The target is acyl-[acyl-carrier-protein]--UDP-N-acetylglucosamine O-acyltransferase from Planctomycetales, possibly just one domain of it: MATYIADSAVVDPRAEIAEDVHIGPFCVIGPHVTIGRGTRLENSVTVMGHVTIGEENHLFPHTVIGGHPGS

The starting binder is a 125-residue nanobody: DVQLVESGGGSVQAGGSLRLSCAASGKTSSLYAMGWFRQAPGKEREGVAAGITSDGSTYYADSVKGRFTVSLDNAENTVYLQMNSLKPEDTALYYCAAIILVRLPGGTYELNSYWGQGTQVTVSS

The predicted pose of the binder on its target:
């Protein structure tokens, strides 16, 4: 399956996105993010900072990684 | 490794209630979130409800708002889903899911999600 990125998502071109990835509407993906094969991001997921997401993950809508004031 | 064990599924008539539970064991110190996905036959797996361990924030799919309640017991690494006013459309295999977020030296994060085997919920009219 090919990677799908919703029109309303903002994915930095420097991000490393593998095949068979699904990026839902209104997601924001920063430049230092790696997303492994088969991972599915539901709507409004934000991933910023230096983050490695493995293969076959499924993130709930509105998940925010790297933008948190703490861990 | 994190292992997830769901329970509480079953058959119920429309309008009824069920309570699902899911306990996480193993390397749970970096639990970021726990929640529930579901997959009905012929449909894609969809998010149902989730909670964030650090602040208790919750998410609900529009189709379940007002009927389902997610809650977390951080001391027991357990997530619950109270399902009220069940409809035949809620029939699905319900998966417990956990997000583990590990902060490495230098500020890099490593994220993985883990899944249970699923528990069947069947709602008959």
């Amino acid at each position: 399956m090919a990677t799908y990125i919703a029109d309303s998502a903002v994915v930095d071109p420097r991000a490393e996105i593998a095949e068979d990835v699904h990026i839902g509407p209104f997601c924001v993906i920063g430049p230092h993010v790696t997303i492994g094969r088969g991972t599915r991001l539901e709507n409004s997921v934000t991933v910023m900072g230096h983050v490695t997401i493995g293969e076959e993950n499924h993130l709930f809508p509105h998940t925010v990684i790297g933008g948190h004031p703490g861990s | 490794d994190v292992q997830l064990v769901e329970s509480g599924g079953g058959s119920v008539q429309a309008g009824g209630s069920l309570r699902l539970s899911c306990a996480a064991s193993g390397k749970t110190s970096s639990l970021y979130a726990m929640g529930w996905f579901r997959q009905a036959p012929g449909k894609e797996r969809e998010g149902v409800a989730a909670g964030i361990t650090s602040d208790g924030s919750t998410y609900y799919a529009d189709s379940v708002k007002g009927r389902f309640t997610v809650s977390l017991d951080n001391a027991e690494n357990t997530v619950y889903l109270q399902m009220n006013s069940l409809k035949p459309e809620d029939t699905a295999l319900y998966y417990c899911a956990a997000i583990i977020l590990v902060r490495l030296p230098g500020g890099t994060y490593e994220l993985n999600s883990y899944w249970g085997q699923g528990t069947q919920v069947t709602v008959s009219s």

Numbering runs sequentially along each chain, without an antibody scheme. The structures and binding effects described here, however plausible, are computed rather than measured.

The site spans target residues His50 to Ile65, a short strand followed by loops, along with Arg40. In the starting model, the binder's CDR3 pairs with that strand through backbone hydrogen bonds from Tyr109 and Leu111, while its Ser113 bonds to target Asn57 and His58. Binder residues Phe37, Arg45, Ala50 and Trp115 gather around target His58 and Phe60, and binder Glu44 forms a salt bridge with target Arg40. Each trial modifies the reference, meaning the best design so far, and is judged against it.

Trial 1 makes the swap G35Q in CDR1, and I'd call it a predicted loser for binding. Binder Gly35 only grazes target Phe60, and with glutamine there the complex has no reliable pose. A long polar side chain may not fit beside that ring.

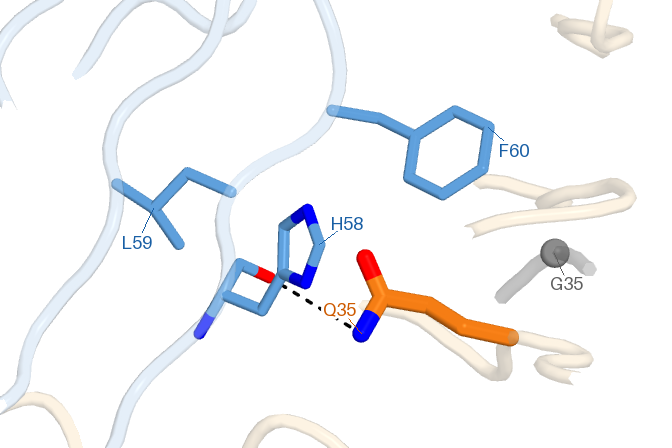
G35Q beside target His58, Leu59 and Phe60, with the old side chain gray, the new one orange and target residues blue. The close-ups each come from a single predicted structure, whose polar contacts are dashed; the text goes by what most predictions agree on, which may be fewer bonds.

Trial 2 combines G35F and S113L, a variant predicted to bind far more weakly than the reference. Leucine removes the hydroxyl of binder Ser113 beside target Asn57, while phenylalanine adds bulk near target Phe60. No dependable complex emerges. Crowding at binder position 35 would fit both swaps tried there, but either site could be responsible here.

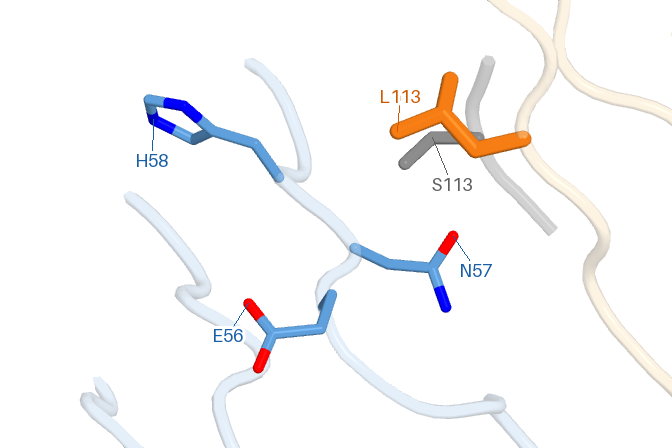
S113L beside target Glu56, Asn57 and His58.

In trial 3, after Y59F and L111Q, predicted binding is sharply reduced. Binder Tyr59 in CDR2 rests against target Pro61 and His62, and binder Leu111 sits among target Ile53, Leu59 and Ile65. The variant cannot be placed with confidence. Phenylalanine keeps the ring, whereas glutamine brings an amide into a hydrophobic patch, so I suspect the latter, though the swaps are not separated.

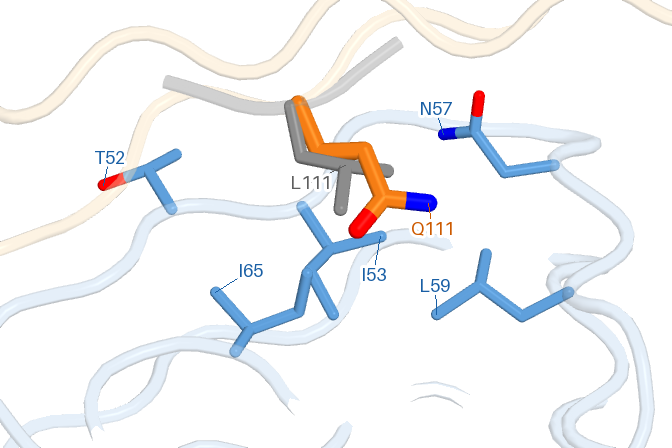
L111Q, overlaid on the reference pose, near target Ile53, Leu59 and Ile65.

Trial 4 pairs Y32H with G107I, and the computed binding call is a gain. In CDR1, His32 keeps tyrosine's contact with target Ile65 but gives up its hydrogen bond to the backbone of target Val64. In CDR3, Ile107 lies against target His50, which glycine hardly reached. Binder Ala97 also meets target Phe60, while binder Tyr109 leaves target Val51. Added nonpolar contact may outweigh the lost bond, though neither swap can claim the credit alone. Both enter the reference.

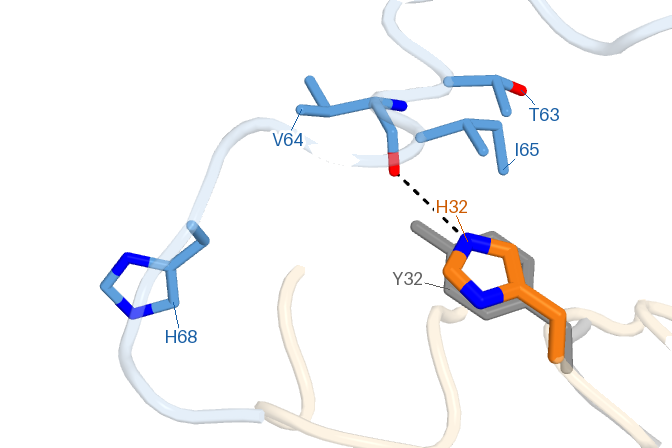
Y32H near target Thr63, Val64 and Ile65.

Trial 5, Y59W with S113F, yields a binder expected to be far looser than the reference. Tryptophan enlarges the ring facing target Pro61 and His62, and phenylalanine replaces the small serine that bonds to target Asn57 and His58. Without a trustworthy pose, contacts cannot divide the blame, although this is another poor result involving a bulky residue at binder position 113.

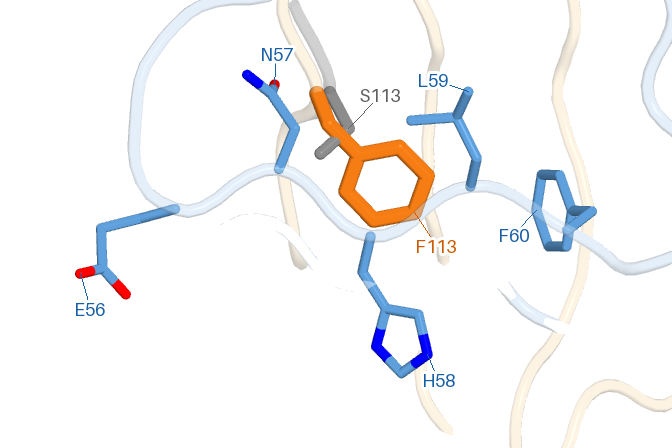
S113F beside the target loop from Glu56 to Phe60.

Trial 6 tests L111T alone, which I'd call a heavy loser for predicted binding. Threonine is shorter than leucine, partly polar and branched close to the backbone. It probably cannot cover target Ile53, Leu59 and Ile65 as leucine does, and the model finds no convincing way to seat the binder.

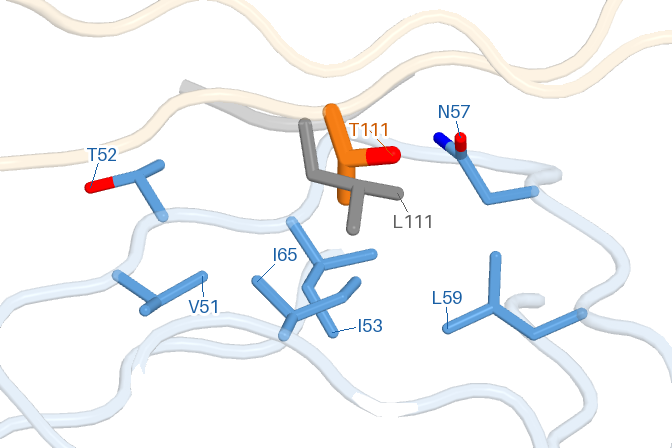
L111T facing target Ile53, Leu59 and Ile65.

Trial 7's variant, A97I with Y109L in CDR3, is a weaker predicted binder than the reference. Binder Ile97 touches target Phe60 as alanine did. Binder Leu109 retains the backbone bonds to target His50 and Thr52 and adds contact with Val51. However, binder Ile99 loses target Leu59 and Phe60, so the new side chains may be redistributing the packing without improving it.

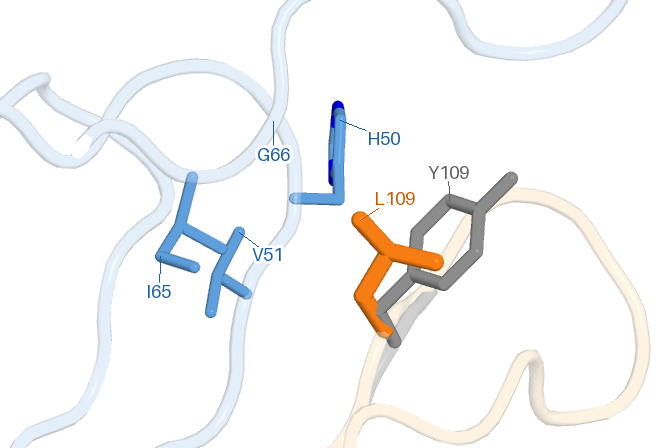
Y109L near target His50, Val51 and Ile65.

In trial 8, after A33Q and Y59W, modelled binding is improved. Ala33 in CDR1 has no lasting target contact, whereas Gln33 reaches target Phe60 and hydrogen-bonds to Thr63. Binder Trp59 keeps target Pro61 and His62, and its larger ring also extends to Phe60. Covering that phenylalanine from two loops may compensate for binder Ile99 again losing target Leu59 and Phe60. Both swaps are carried forward. Tryptophan's acceptance here also points toward S113F as the trouble in trial 5.

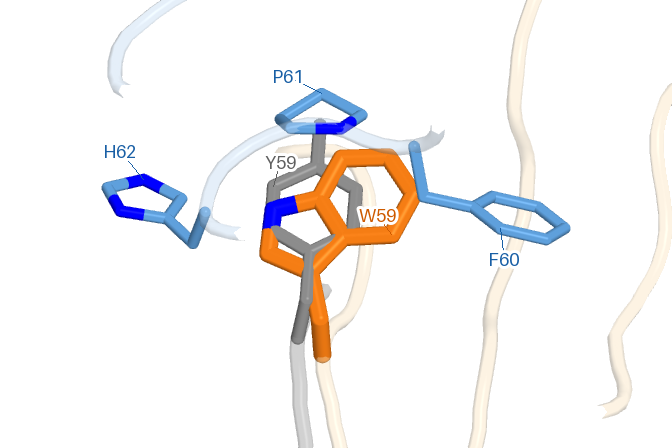
Y59W beside target Phe60, Pro61 and His62.

For trial 9, L111I, the predicted binding call is a loss. Binder Ile111 preserves the backbone bonds to target Thr52 and Gly54 and still meets Ile53 and Ile65, but it trades Leu59 for Val51. Binder Ile99 picks up target Leu59, while binder Gln33 and Leu101 lose their packing against target Phe60 and Ile65, respectively. Since isoleucine matches leucine in size and is also nonpolar, shape appears to matter here.

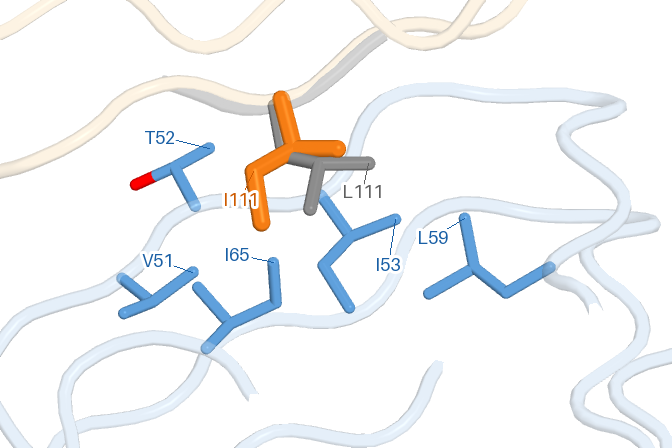
L111I among target Val51, Ile53, Leu59 and Ile65.

Trial 10 makes I100V in CDR3, and the binder is predicted to be tighter than the reference. Neither side chain holds a steady contact with the target, so the contacts do not explain the gain. Val100 becomes part of the reference.

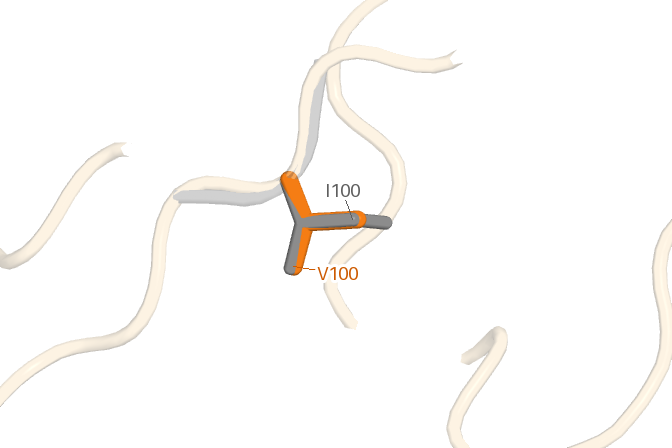
I100V, with no target residue close enough to draw.

Trial 11 takes S113L on its own, and I'd call it a loser by a wide margin in predicted binding. Binder Leu113 keeps a backbone bond to target Asn57 and leans on Asn57 and His58, but serine's side-chain bonds to Asn57 and the His58 backbone disappear. Binder Leu111 also loses its backbone bond to target Gly54. A new bond from binder His32 to the target Val64 backbone does not make up the difference. The small hydroxyl seems to secure this end of the strand pairing.

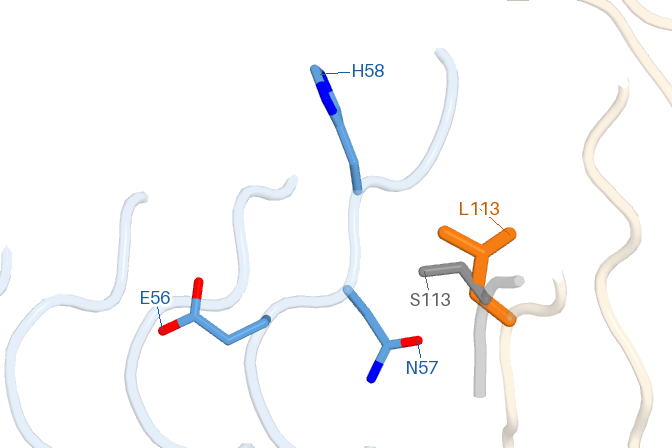
S113L next to target Glu56, Asn57 and His58.

Trial 12's variant, I99L with N112D, is modelled as a weaker binder than the reference. Binder Ile99 now only brushes target His58. Leu99 reaches target Leu59, but binder Gln33 comes off target Phe60. Binder Asp112, like asparagine, stays at the fringe of target Gly54 and Asn57. The cost could lie in the lost packing or in a charge with no evident partner.

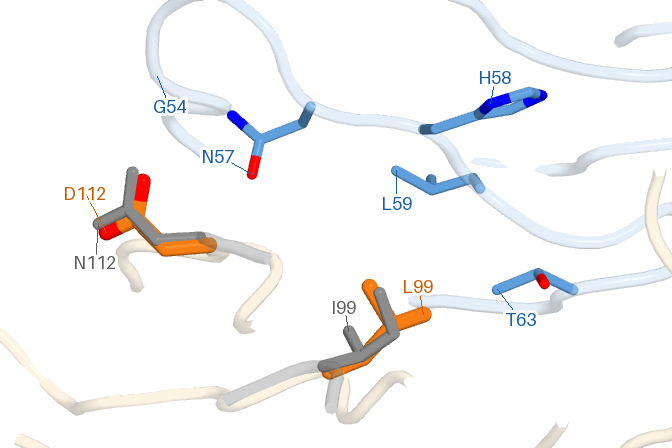
I99L and N112D near target Gly54, Asn57, His58 and Leu59.

In trial 13, after H32L and E110N, expected binding is greatly reduced. Binder His32 sits against target Ile65, which Leu32 scarcely reaches, while binder position 110 remains marginal to target Thr52 with either side chain. A flat ring may suit position 32 better, or losing glutamate's charge may matter. These modest contact changes do not account for so large a drop.

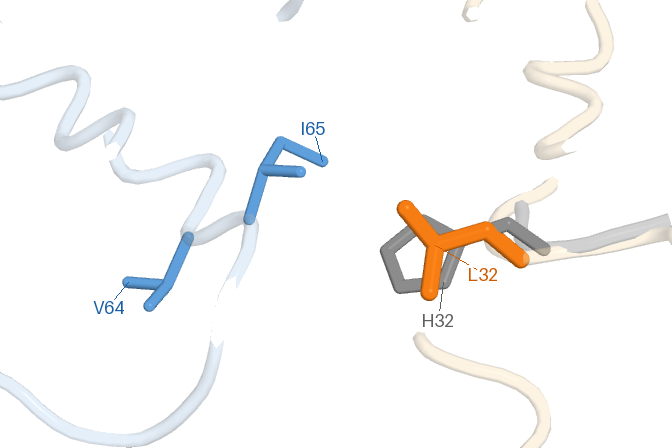
H32L beside target Val64 and Ile65.

For trial 14, L111K, the computed binding call is a large loss. Lysine is long enough to stand in for leucine, but it brings a positive charge toward target Ile53, Leu59 and Ile65, whose side chains offer nothing to replace its surrounding water. That likely penalty fits the absence of a credible bound pose.

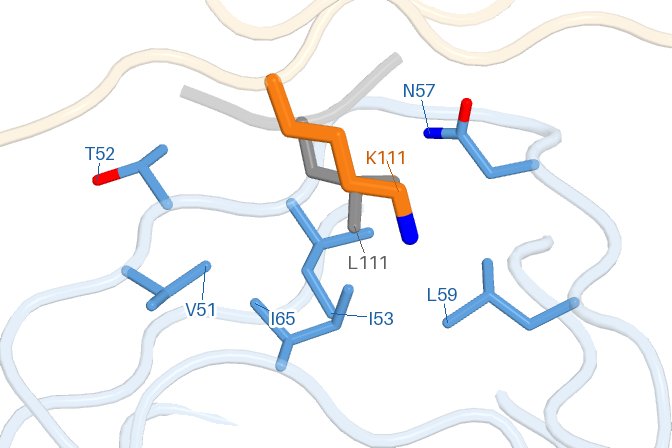
L111K, overlaid on the reference pose, facing target Ile53, Leu59 and Ile65.

Trial 15 joins Q33P to L111V, leaving a binder predicted to be much looser than the reference. Binder Pro33 contacts target Phe60, as glutamine does, and also Thr63. Binder Val111 behaves like isoleucine, keeping the backbone bonds but exchanging target Leu59 for Val51. Binder Ala97 and Ile99 gain packing against target Phe60 and Leu59, while binder His32 and Arg45 lose theirs against target Ile65 and His58. Valine's shape and proline's constraint on CDR1 could both contribute.

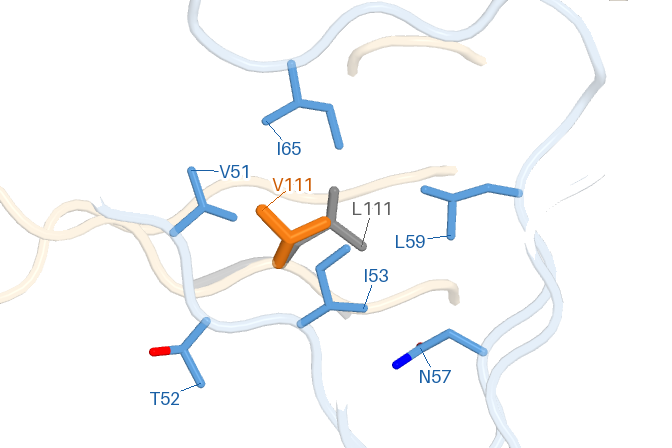
L111V among target Val51, Ile53, Leu59 and Ile65.

Trial 16 restores two starting residues through Q33A and I107G, which I'd call a predicted loser for binding. Binder Ala33 no longer reaches target Phe60, and binder Gly107 only skims target His50. Binder Trp59 trades target Phe60 for His62, although binder Ile99 regains Phe60. This supports keeping Gln33 and Ile107 together, without showing which matters more.

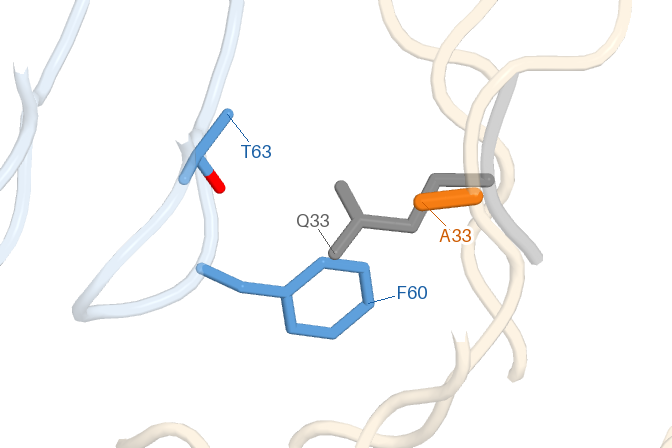
Q33A near target Phe60 and Thr63.

Trial 17's variant, I107L with L111D, is a far weaker predicted binder than the reference. The first swap keeps a nonpolar side chain by target His50, while the second puts a short, charged one at the hydrophobic patch around target Leu59. The binder's placement becomes uncertain. Aspartate is the likelier cause, given the other results at position 111, and I107L cannot be judged separately.

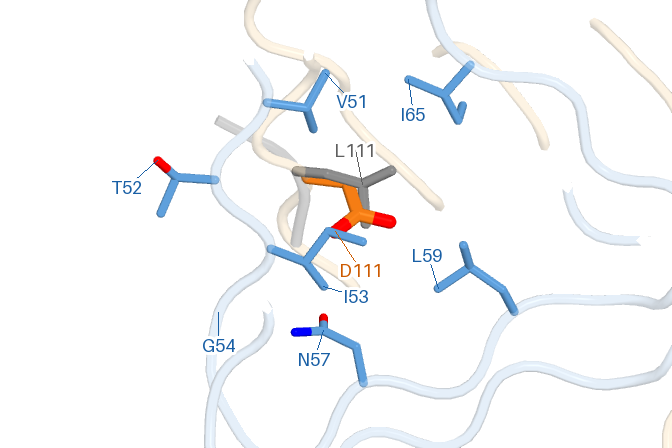
L111D, overlaid on the reference pose, near target Ile53, Leu59 and Ile65.

In trial 18, after E110Y, predicted binding is essentially unchanged. Binder Glu110 hardly meets target Thr52, whereas Tyr110 lies across Thr52 and Gly54. Binder Trp59 and Ala97 add contacts with target His62 and Phe60, and binder Asn112 bonds to target Asn57. The contacts do not reveal why these additions bring no clear benefit. The reference keeps Glu110.

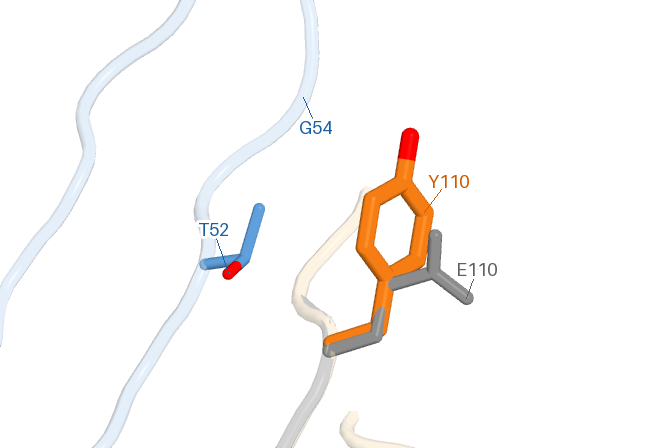
E110Y beside target Thr52 and Gly54.

For trial 19, I99S with Y109L, the modelled binding call is a large loss. In the reference, binder Ile99 has little direct contact, and binder Tyr109 holds target His50 and Thr52 through its backbone, yet the variant has no reliable pose. These side chains may help shape CDR3. Y109L also features in trial 7's loss, but neither trial isolates it.

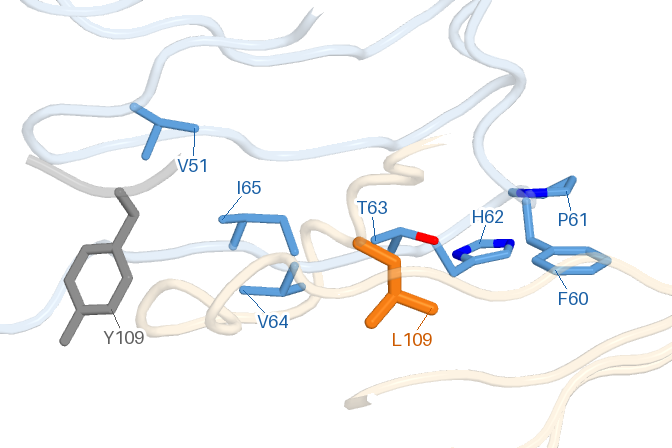
Y109L, overlaid on the reference pose, with target Val51 and Phe60 through Ile65.

The best design is the reference set in trial 10, carrying Y32H, A33Q, Y59W, I100V and G107I. It is predicted to bind far better than the start, with moderate confidence in its interface. Its model lacks two contacts seen in trial 8, those of binder Gln33 with target Thr63 and binder Trp59 with target His62.

Its sequence is: DVQLVESGGGSVQAGGSLRLSCAASGKTSSLHQMGWFRQAPGKEREGVAAGITSDGSTWYADSVKGRFTVSLDNAENTVYLQMNSLKPEDTALYYCAAIVLVRLPGITYELNSYWGQGTQVTVSS

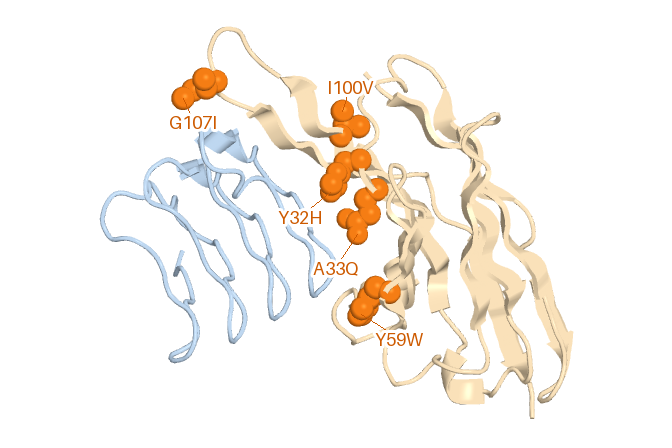
The whole final complex, with the target pale blue, the binder pale orange and side chains that differ from the start as orange spheres.

Against this target, the predictions favor a CDR3 that pairs its backbone with target His50, Thr52 and Gly54. They favor leucine at binder position 111, reaching target Ile53, Leu59 and Ile65 together, and a small hydrogen-bonding serine at 113 beside target Asn57 and His58. Around that core, the preferred binder combines Gln33 and Trp59 over target Phe60, has a ring at position 32 against target Ile65, and sets nonpolar Ile107 against target His50. Valine is preferred to isoleucine at binder position 100 for reasons unseen. The framework contacts with target Arg40, His58 and Phe60 persist, though no swap tests them.

The predictions argue against polar, charged or beta-branched residues at binder position 111, bulky hydrophobic ones at 113, and probably large side chains at 35. They also favor preserving the core over simply adding contacts, since a larger footprint at binder position 110 brings no clear gain.